The starting design is a 92-residue minibinder that rests its third helix against a mostly helical surface of its target, a BetI-type transcriptional repressor C-terminal domain-containing protein from Pseudomonas. All structures here are modeled, and every statement about binding is a prediction drawn from those models rather than a measurement.

Target sequence: MGIEGFKATWQAQIPELSKRIKANWYRQLTAVSASPTPAAATEAALIAKGYLVGLLDAEAIDEPAASLLGGYLVHIEQDVMARLGSS

Starting binder sequence: SHIDLKKTFSSPEEFEKFMKKQKKKIRKMLKKAEETNDEKEMKELAQYILDVKTVAERYANENPENRTPEMYIFFWFLFRIFVRVMALLAAQ

In silico complex, binder last:
Amino acid sequence: MGIEGFKATWQAQIPELSKRIKANWYRQLTAVSASPTPAAATEAALIAKGYLVGLLDAEAIDEPAASLLGGYLVHIEQDVMARLGSS
Amino acid sequence: SHIDLKKTFSSPEEFEKFMKKQKKKIRKMLKKAEETNDEKEMKELAQYILDVKTVAERYANENPENRTPEMYIFFWFLFRIFVRVMALLAAQ
């Protein structure tokens, strides 16, 4: 499944979350994507990963949803790391 | 249980098989560590996960084409189990 298909798949898992949780999740994804350094990106990604584990533990999302959202987060993290490491 | 930190992959199919194998093995190691409540087994699993992550990250970094949705989900899985193991160790 390509990046576009992966993104479309996990968006279907979001509609069941409260507006506050959705806004917080998107804000954390933005922090990862907008990170100015590899260290900042790592820190932002770790915070976002912890938030996602919290949603899973609180049963706000199930395992399949967590896997899709977690995969997307790792993808964003690796994309930003590649951008910051290119010359 | 040890992984060869120098392991390489000759094809994407070989790497996919590696990921499937490691998921099964890590789940088995976690189940055993939880059932025995054995701190030594928890530490061994934590180190094993870090070693698997090292091998997989090297493959991901060798070529952008090596990065797949399945691999991103695998890295998420490694993170989740690592956090679970650290929580178990903290409870000792």

In the middle of the binder's contact face, W76 lies against target K49, L52, V53, A66 and G70 and hydrogen bonds to the backbone of that alanine. Binder Y72 stretches across target G71, V74, H75 and Q78. Around these two, binder P69 meets target M1, I73 meets target F6 and S67, F75 meets target V74, and F79 meets target K49. Binder R80 touches target L56 and forms a salt bridge with target E63. Every mutation is in the binder, and each variant is compared with its parent, the best design so far.

W76I replaces the tryptophan that sits among target K49, L52, V53, A66 and G70. Predicted binding is far weaker, and the model finds no reliable placement for the binder. Isoleucine is hydrophobic too, but it probably cannot fill the space of an indole ring, and its side chain donates no hydrogen bond.

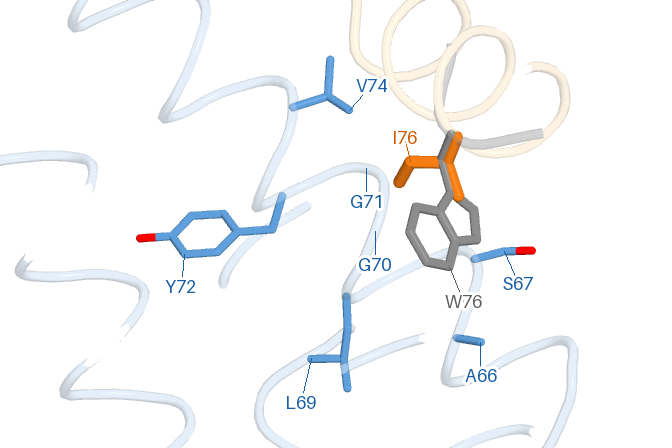
W76I laid onto the parent's pose near target A66, S67, G70 and V74, with the old side chain gray, the new one orange and target residues blue. Here and below, any dashes link polar atoms that lie close in one sampled model; the text goes by what most predictions agree on, which may be fewer bonds.

I73E+F79L changes the isoleucine touching target F6 and S67 and the phenylalanine touching target K49. The pair greatly weakens predicted binding and leaves the docking uncertain. A partly buried charge at 73 could be costly, as could the smaller side chain at 79, but their effects cannot be separated.

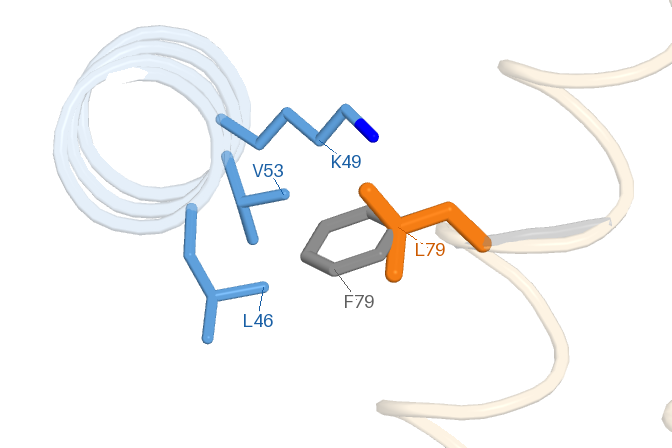
F79L laid onto the parent's pose, with target L46, K49 and V53.

L5P+K25E alters a loop residue and a residue of the first helix, neither in lasting contact with the target. Predicted binding is essentially unchanged, and the parent stays. The new residues also make no steady contact, which probably explains why such different chemistry matters so little.

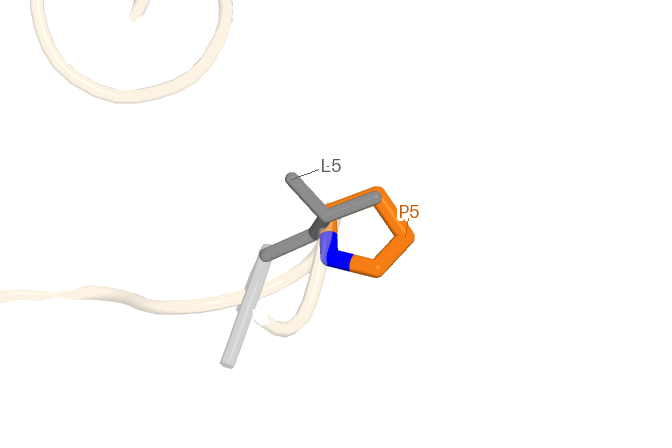
L5P, with no target residue near enough to be drawn.

In P69A+F79E, the residues replaced lie against target M1 and K49, respectively. Predicted binding stays about level, so neither mutation is kept. A69 touches target M1 and F6 and makes a backbone hydrogen bond with the methionine. E79 forms a salt bridge with target K49 but sits near another negative charge, E77. Binder W76 trades target A66 for V74, which binder F75 lets go. These gains and losses may cancel.

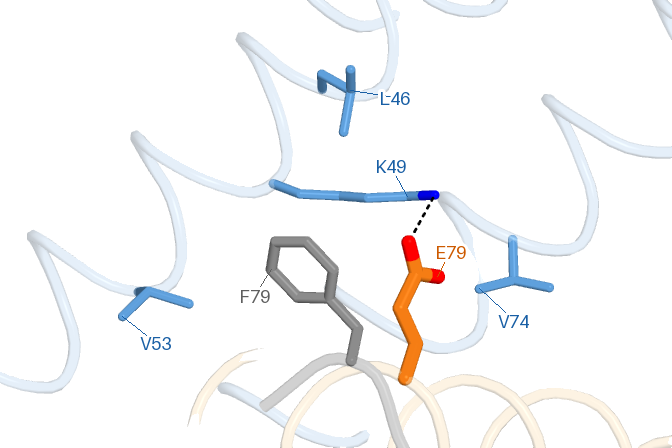
F79E beside target L46, K49, V53 and V74.

P69M+R80N replaces the proline on target M1 and the arginine that reaches target L56 and E63. Here predicted binding is much weaker, with no dependable bound arrangement. Short, polar asparagine may offer little to either the leucine or the glutamate, though the methionine could also be responsible.

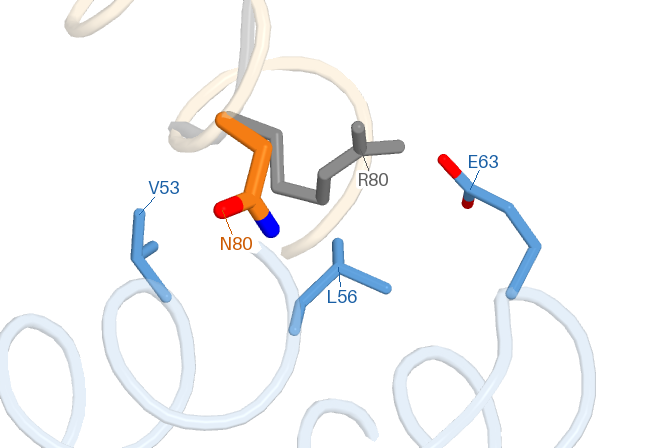
R80N laid onto the parent's pose, with target V53, L56 and E63.

M71L+R80L changes a methionine that only grazes target Q78, along with the arginine on target L56 and E63. The variant is predicted to bind far more weakly, and its position on the target is unresolved. Leucine cannot form the salt bridge, but with two mutations and no contacts to inspect, the cause remains open.

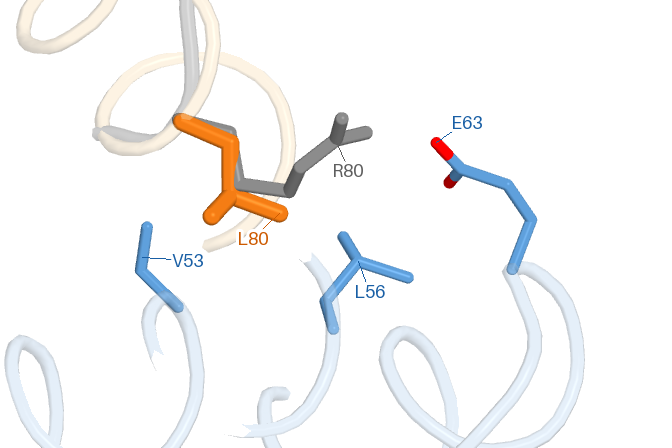
R80L superimposed on the parent's pose near target V53, L56 and E63.

I73F puts an aromatic ring where isoleucine meets target F6 and S67. Predicted binding is weaker. The ring keeps target S67 but exchanges target F6 for G71, while binder W76 loses target V53. Binder R67 gains packing and a hydrogen bond at target Q78, evidently without compensating. The bulkier residue may shift how the helix sits.

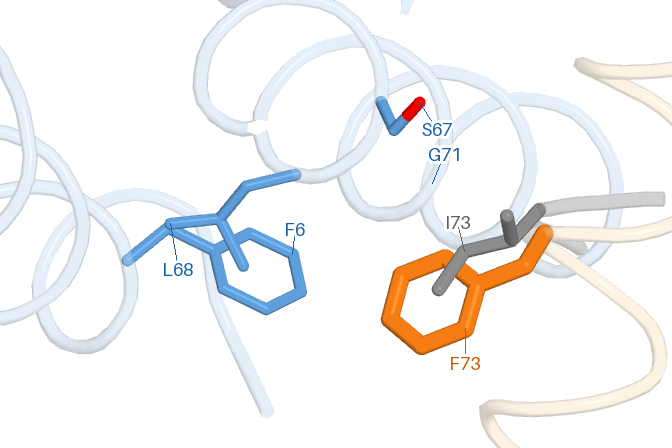
I73F among target F6, S67, L68 and G71.

P69V+Y72M replaces the proline on target M1 and the tyrosine spanning target G71, V74, H75 and Q78. The result is much weaker predicted binding, without a trustworthy pose. Loss of the broad ring is a plausible cause, although the valine may contribute.

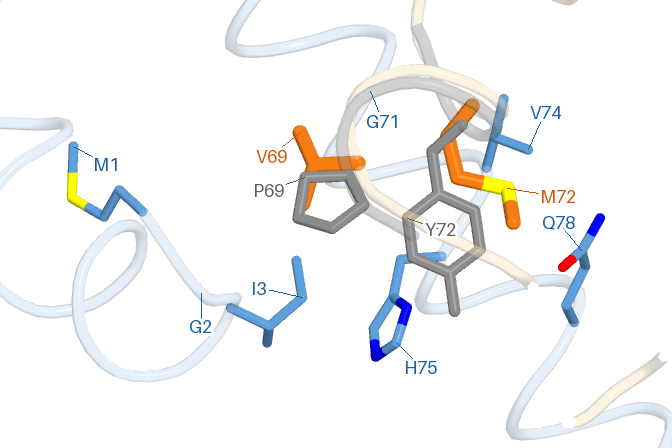
Y72M and P69V with target M1, G71, V74, H75 and Q78.

Y72L changes only the tyrosine that covers the target helix from G71 to Q78. Predicted binding is again far weaker, and the binder cannot be placed with confidence. Hydrophobicity alone seems insufficient here. A flat ring probably suits the shallow surface beside a glycine better than a branched chain does.

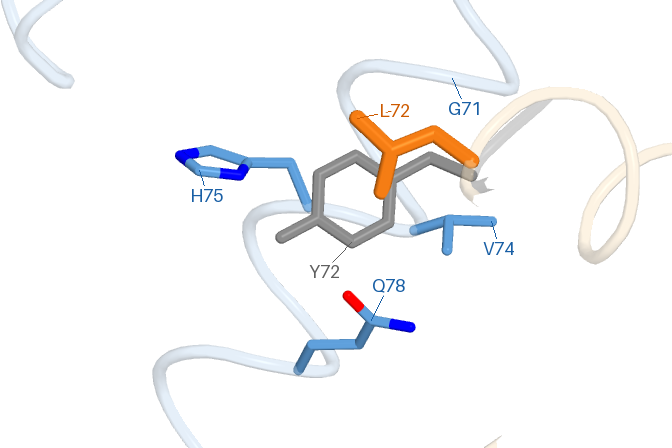
Y72L facing target G71, V74, H75 and Q78.

I73Q+M86Q puts glutamine in place of the isoleucine on target F6 and S67 and of a third-helix methionine with no steady target contact. Predicted binding is stronger, and this variant becomes the parent. Q73 lies against target S67 and gives up target F6, while Q86 stays out of contact. A neutral amide may suit the serine's hydroxyl better than isoleucine does, but neither mutation is tested alone.

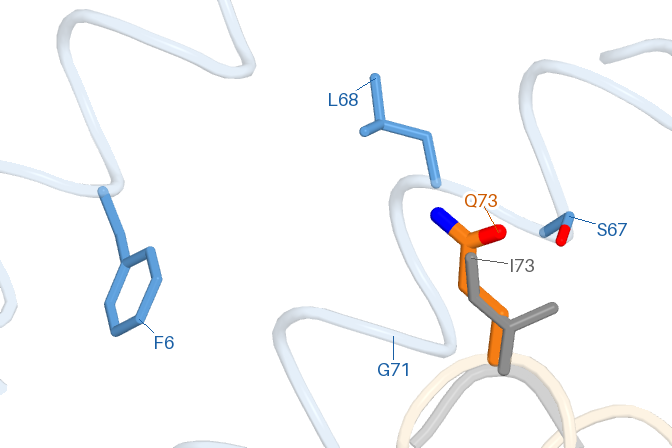
I73Q with target F6, S67, L68 and G71.

R67I+Q73N changes a loop arginine that brushes target Q78 and A82 and shortens the glutamine on target S67. Against the new parent, predicted binding is far weaker, and no reliable complex emerges. Asparagine keeps the amide but may lack the reach, and the hydrophobic loop residue could also be at fault.

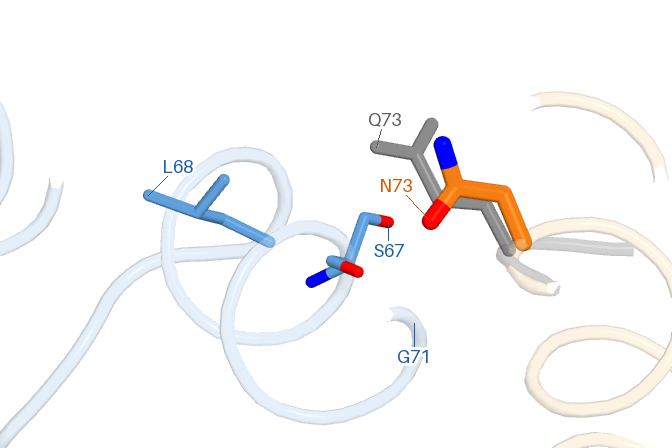
Q73N near target S67, L68 and G71.

Q73H swaps the glutamine resting on target S67 for histidine. This weakens predicted binding. The histidine only skims target S67 and G71, suggesting that a rigid ring fits this spot less closely than a flexible chain, in line with the earlier phenylalanine.

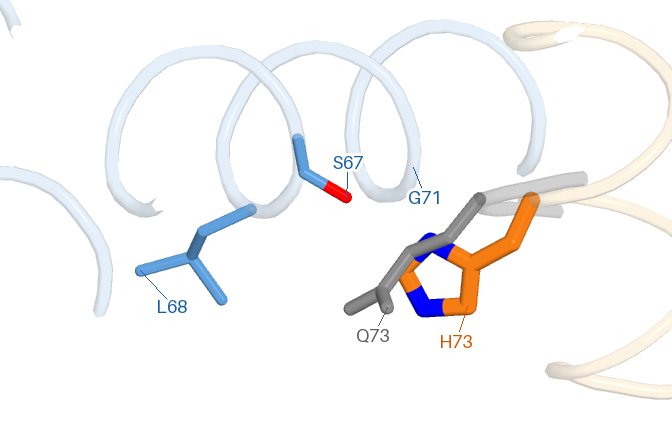
Q73H beside target S67, L68 and G71.

W76T places threonine where tryptophan contacts target K49, L52, V53, A66 and G70. Much weaker predicted binding follows, with the binder's placement in doubt. Threonine can donate a hydrogen bond, but it is probably too short to reach the target backbone or span both helices.

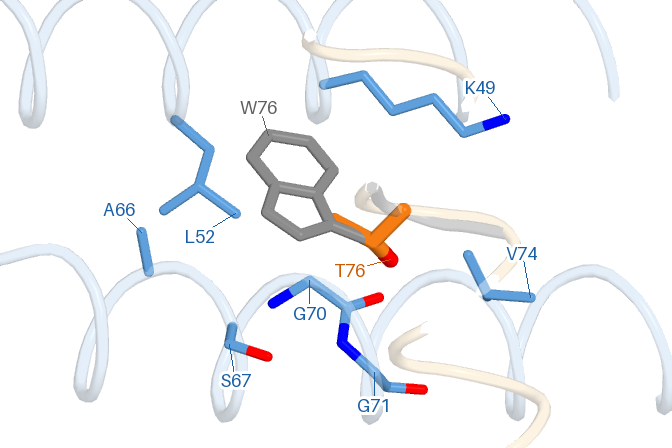
W76T laid onto the parent's pose, with target K49, L52, A66 and G70.

R67A+Y72N replaces the arginine lightly touching target Q78 and A82 and the tyrosine on target G71, V74, H75 and Q78. Binding is predicted to be weaker. A67 has no lasting contact, and N72 keeps the tyrosine's partners except target Q78. Reduced coverage of that end of the target helix is a likely reason, and both mutations may share in it.

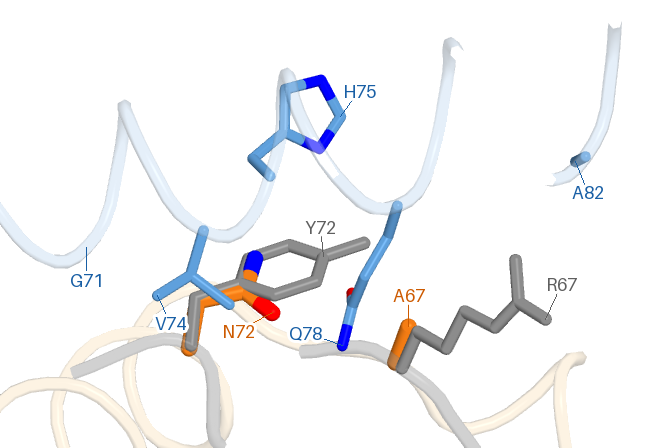
Y72N and R67A with target G71, V74, H75, Q78 and A82.

W76V exchanges the tryptophan lodged between the target's K49 and A66 helices for valine. Predicted binding is far weaker, and the model settles on no clear pose. Like isoleucine and threonine, valine is much smaller and branches at its beta carbon, so lost packing and poorer helix formation could both matter.

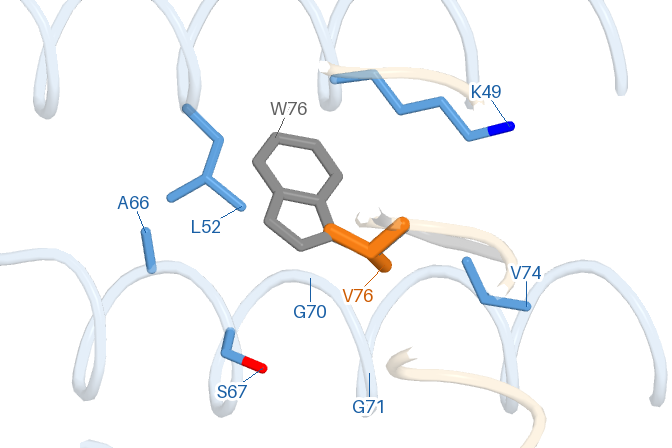
W76V superimposed on the parent's pose near target K49, L52, A66 and G70.

Y72S puts serine in place of the tyrosine lying across target G71, V74, H75 and Q78. The variant has weaker predicted binding. Serine reaches only target G71 and V74, and binder W76 loses target V53. A hydroxyl without the ring apparently covers too little surface. The contacts do not explain why leucine costs more than serine.

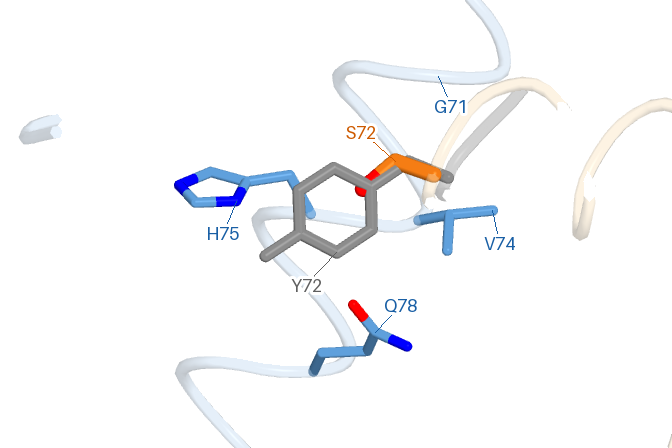
Y72S facing target G71, V74, H75 and Q78.

E57Q neutralizes a glutamate in the binder's second helix that has no steady contact with the target. Predicted binding becomes stronger, and the mutation is carried forward. Q57 hydrogen bonds to target Q78, bringing the second helix into the interface. The amide can both donate and accept hydrogen bonds, and it probably costs less to draw out of water than a carboxylate.

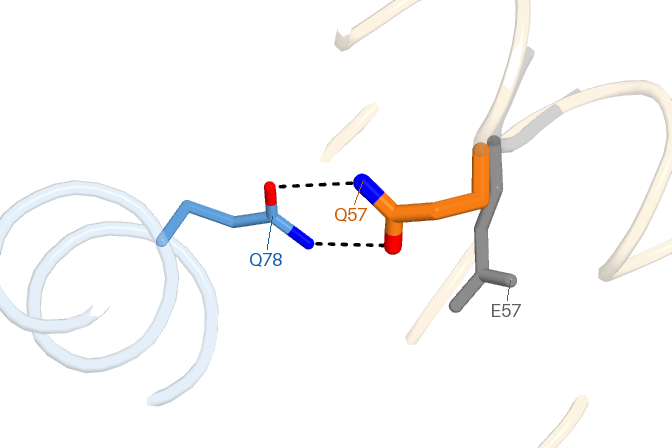
E57Q with target Q78.

R80L replaces an arginine whose contact in the current parent is the salt bridge with target E63. Predicted binding is stronger, and the mutation is kept. L80 lies against target L56, and binder W76 gains contact with target S67. Hydrophobic packing here seems worth more than the salt bridge. The earlier M71L+R80L result may therefore reflect M71L or the different parent, which shows how a paired test can conceal a useful mutation.

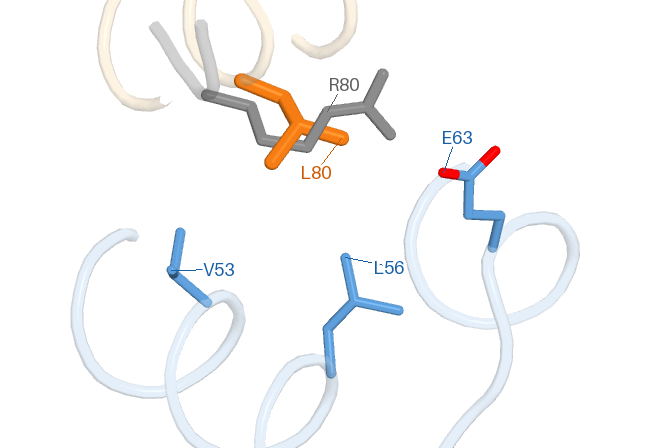
R80L beside target V53, L56 and E63.

The best design overall is E57Q+I73Q+R80L+M86Q, with far stronger predicted binding than the start and a confidently modeled interface.

Final binder sequence: SHIDLKKTFSSPEEFEKFMKKQKKKIRKMLKKAEETNDEKEMKELAQYILDVKTVAQRYANENPENRTPEMYQFFWFLFLIFVRVQALLAAQ

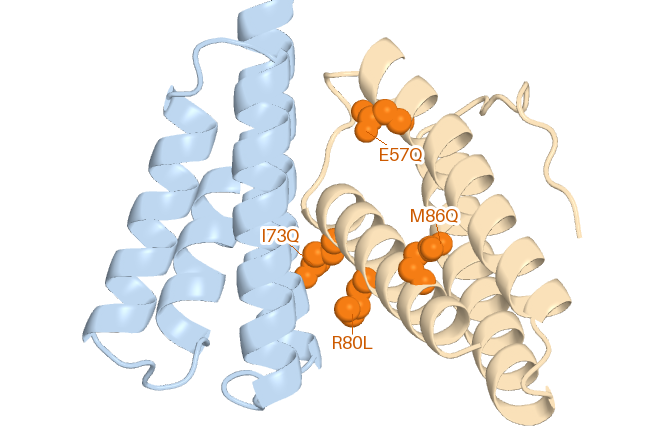
The whole final complex, with the target pale blue, the binder pale orange and the side chains that differ from the start as orange spheres.

For this target, the predictions favor a binder helix anchored by two large aromatic residues. In the final model, W76 sits among target K49, L52, A66, S67 and G70, while Y72 covers target G71, V74, H75 and Q78 and hydrogen bonds to the histidine. Supporting contacts come from binder P69 on target M1 and F6, F75 on target V74 and Q78, F79 on target L46 and K49, and a salt bridge from R84 to target D57.

Around that core, the predictions favor neutral side chains matched to their neighbors: glutamine at 57 to hydrogen bond with target Q78, leucine at 80 against target L56, and probably glutamine at 73, which hydrogen bonds to target S67 in the final model but is introduced only alongside M86Q. They argue against small branched residues at 76, giving up the ring at 72, and placing a ring at 73.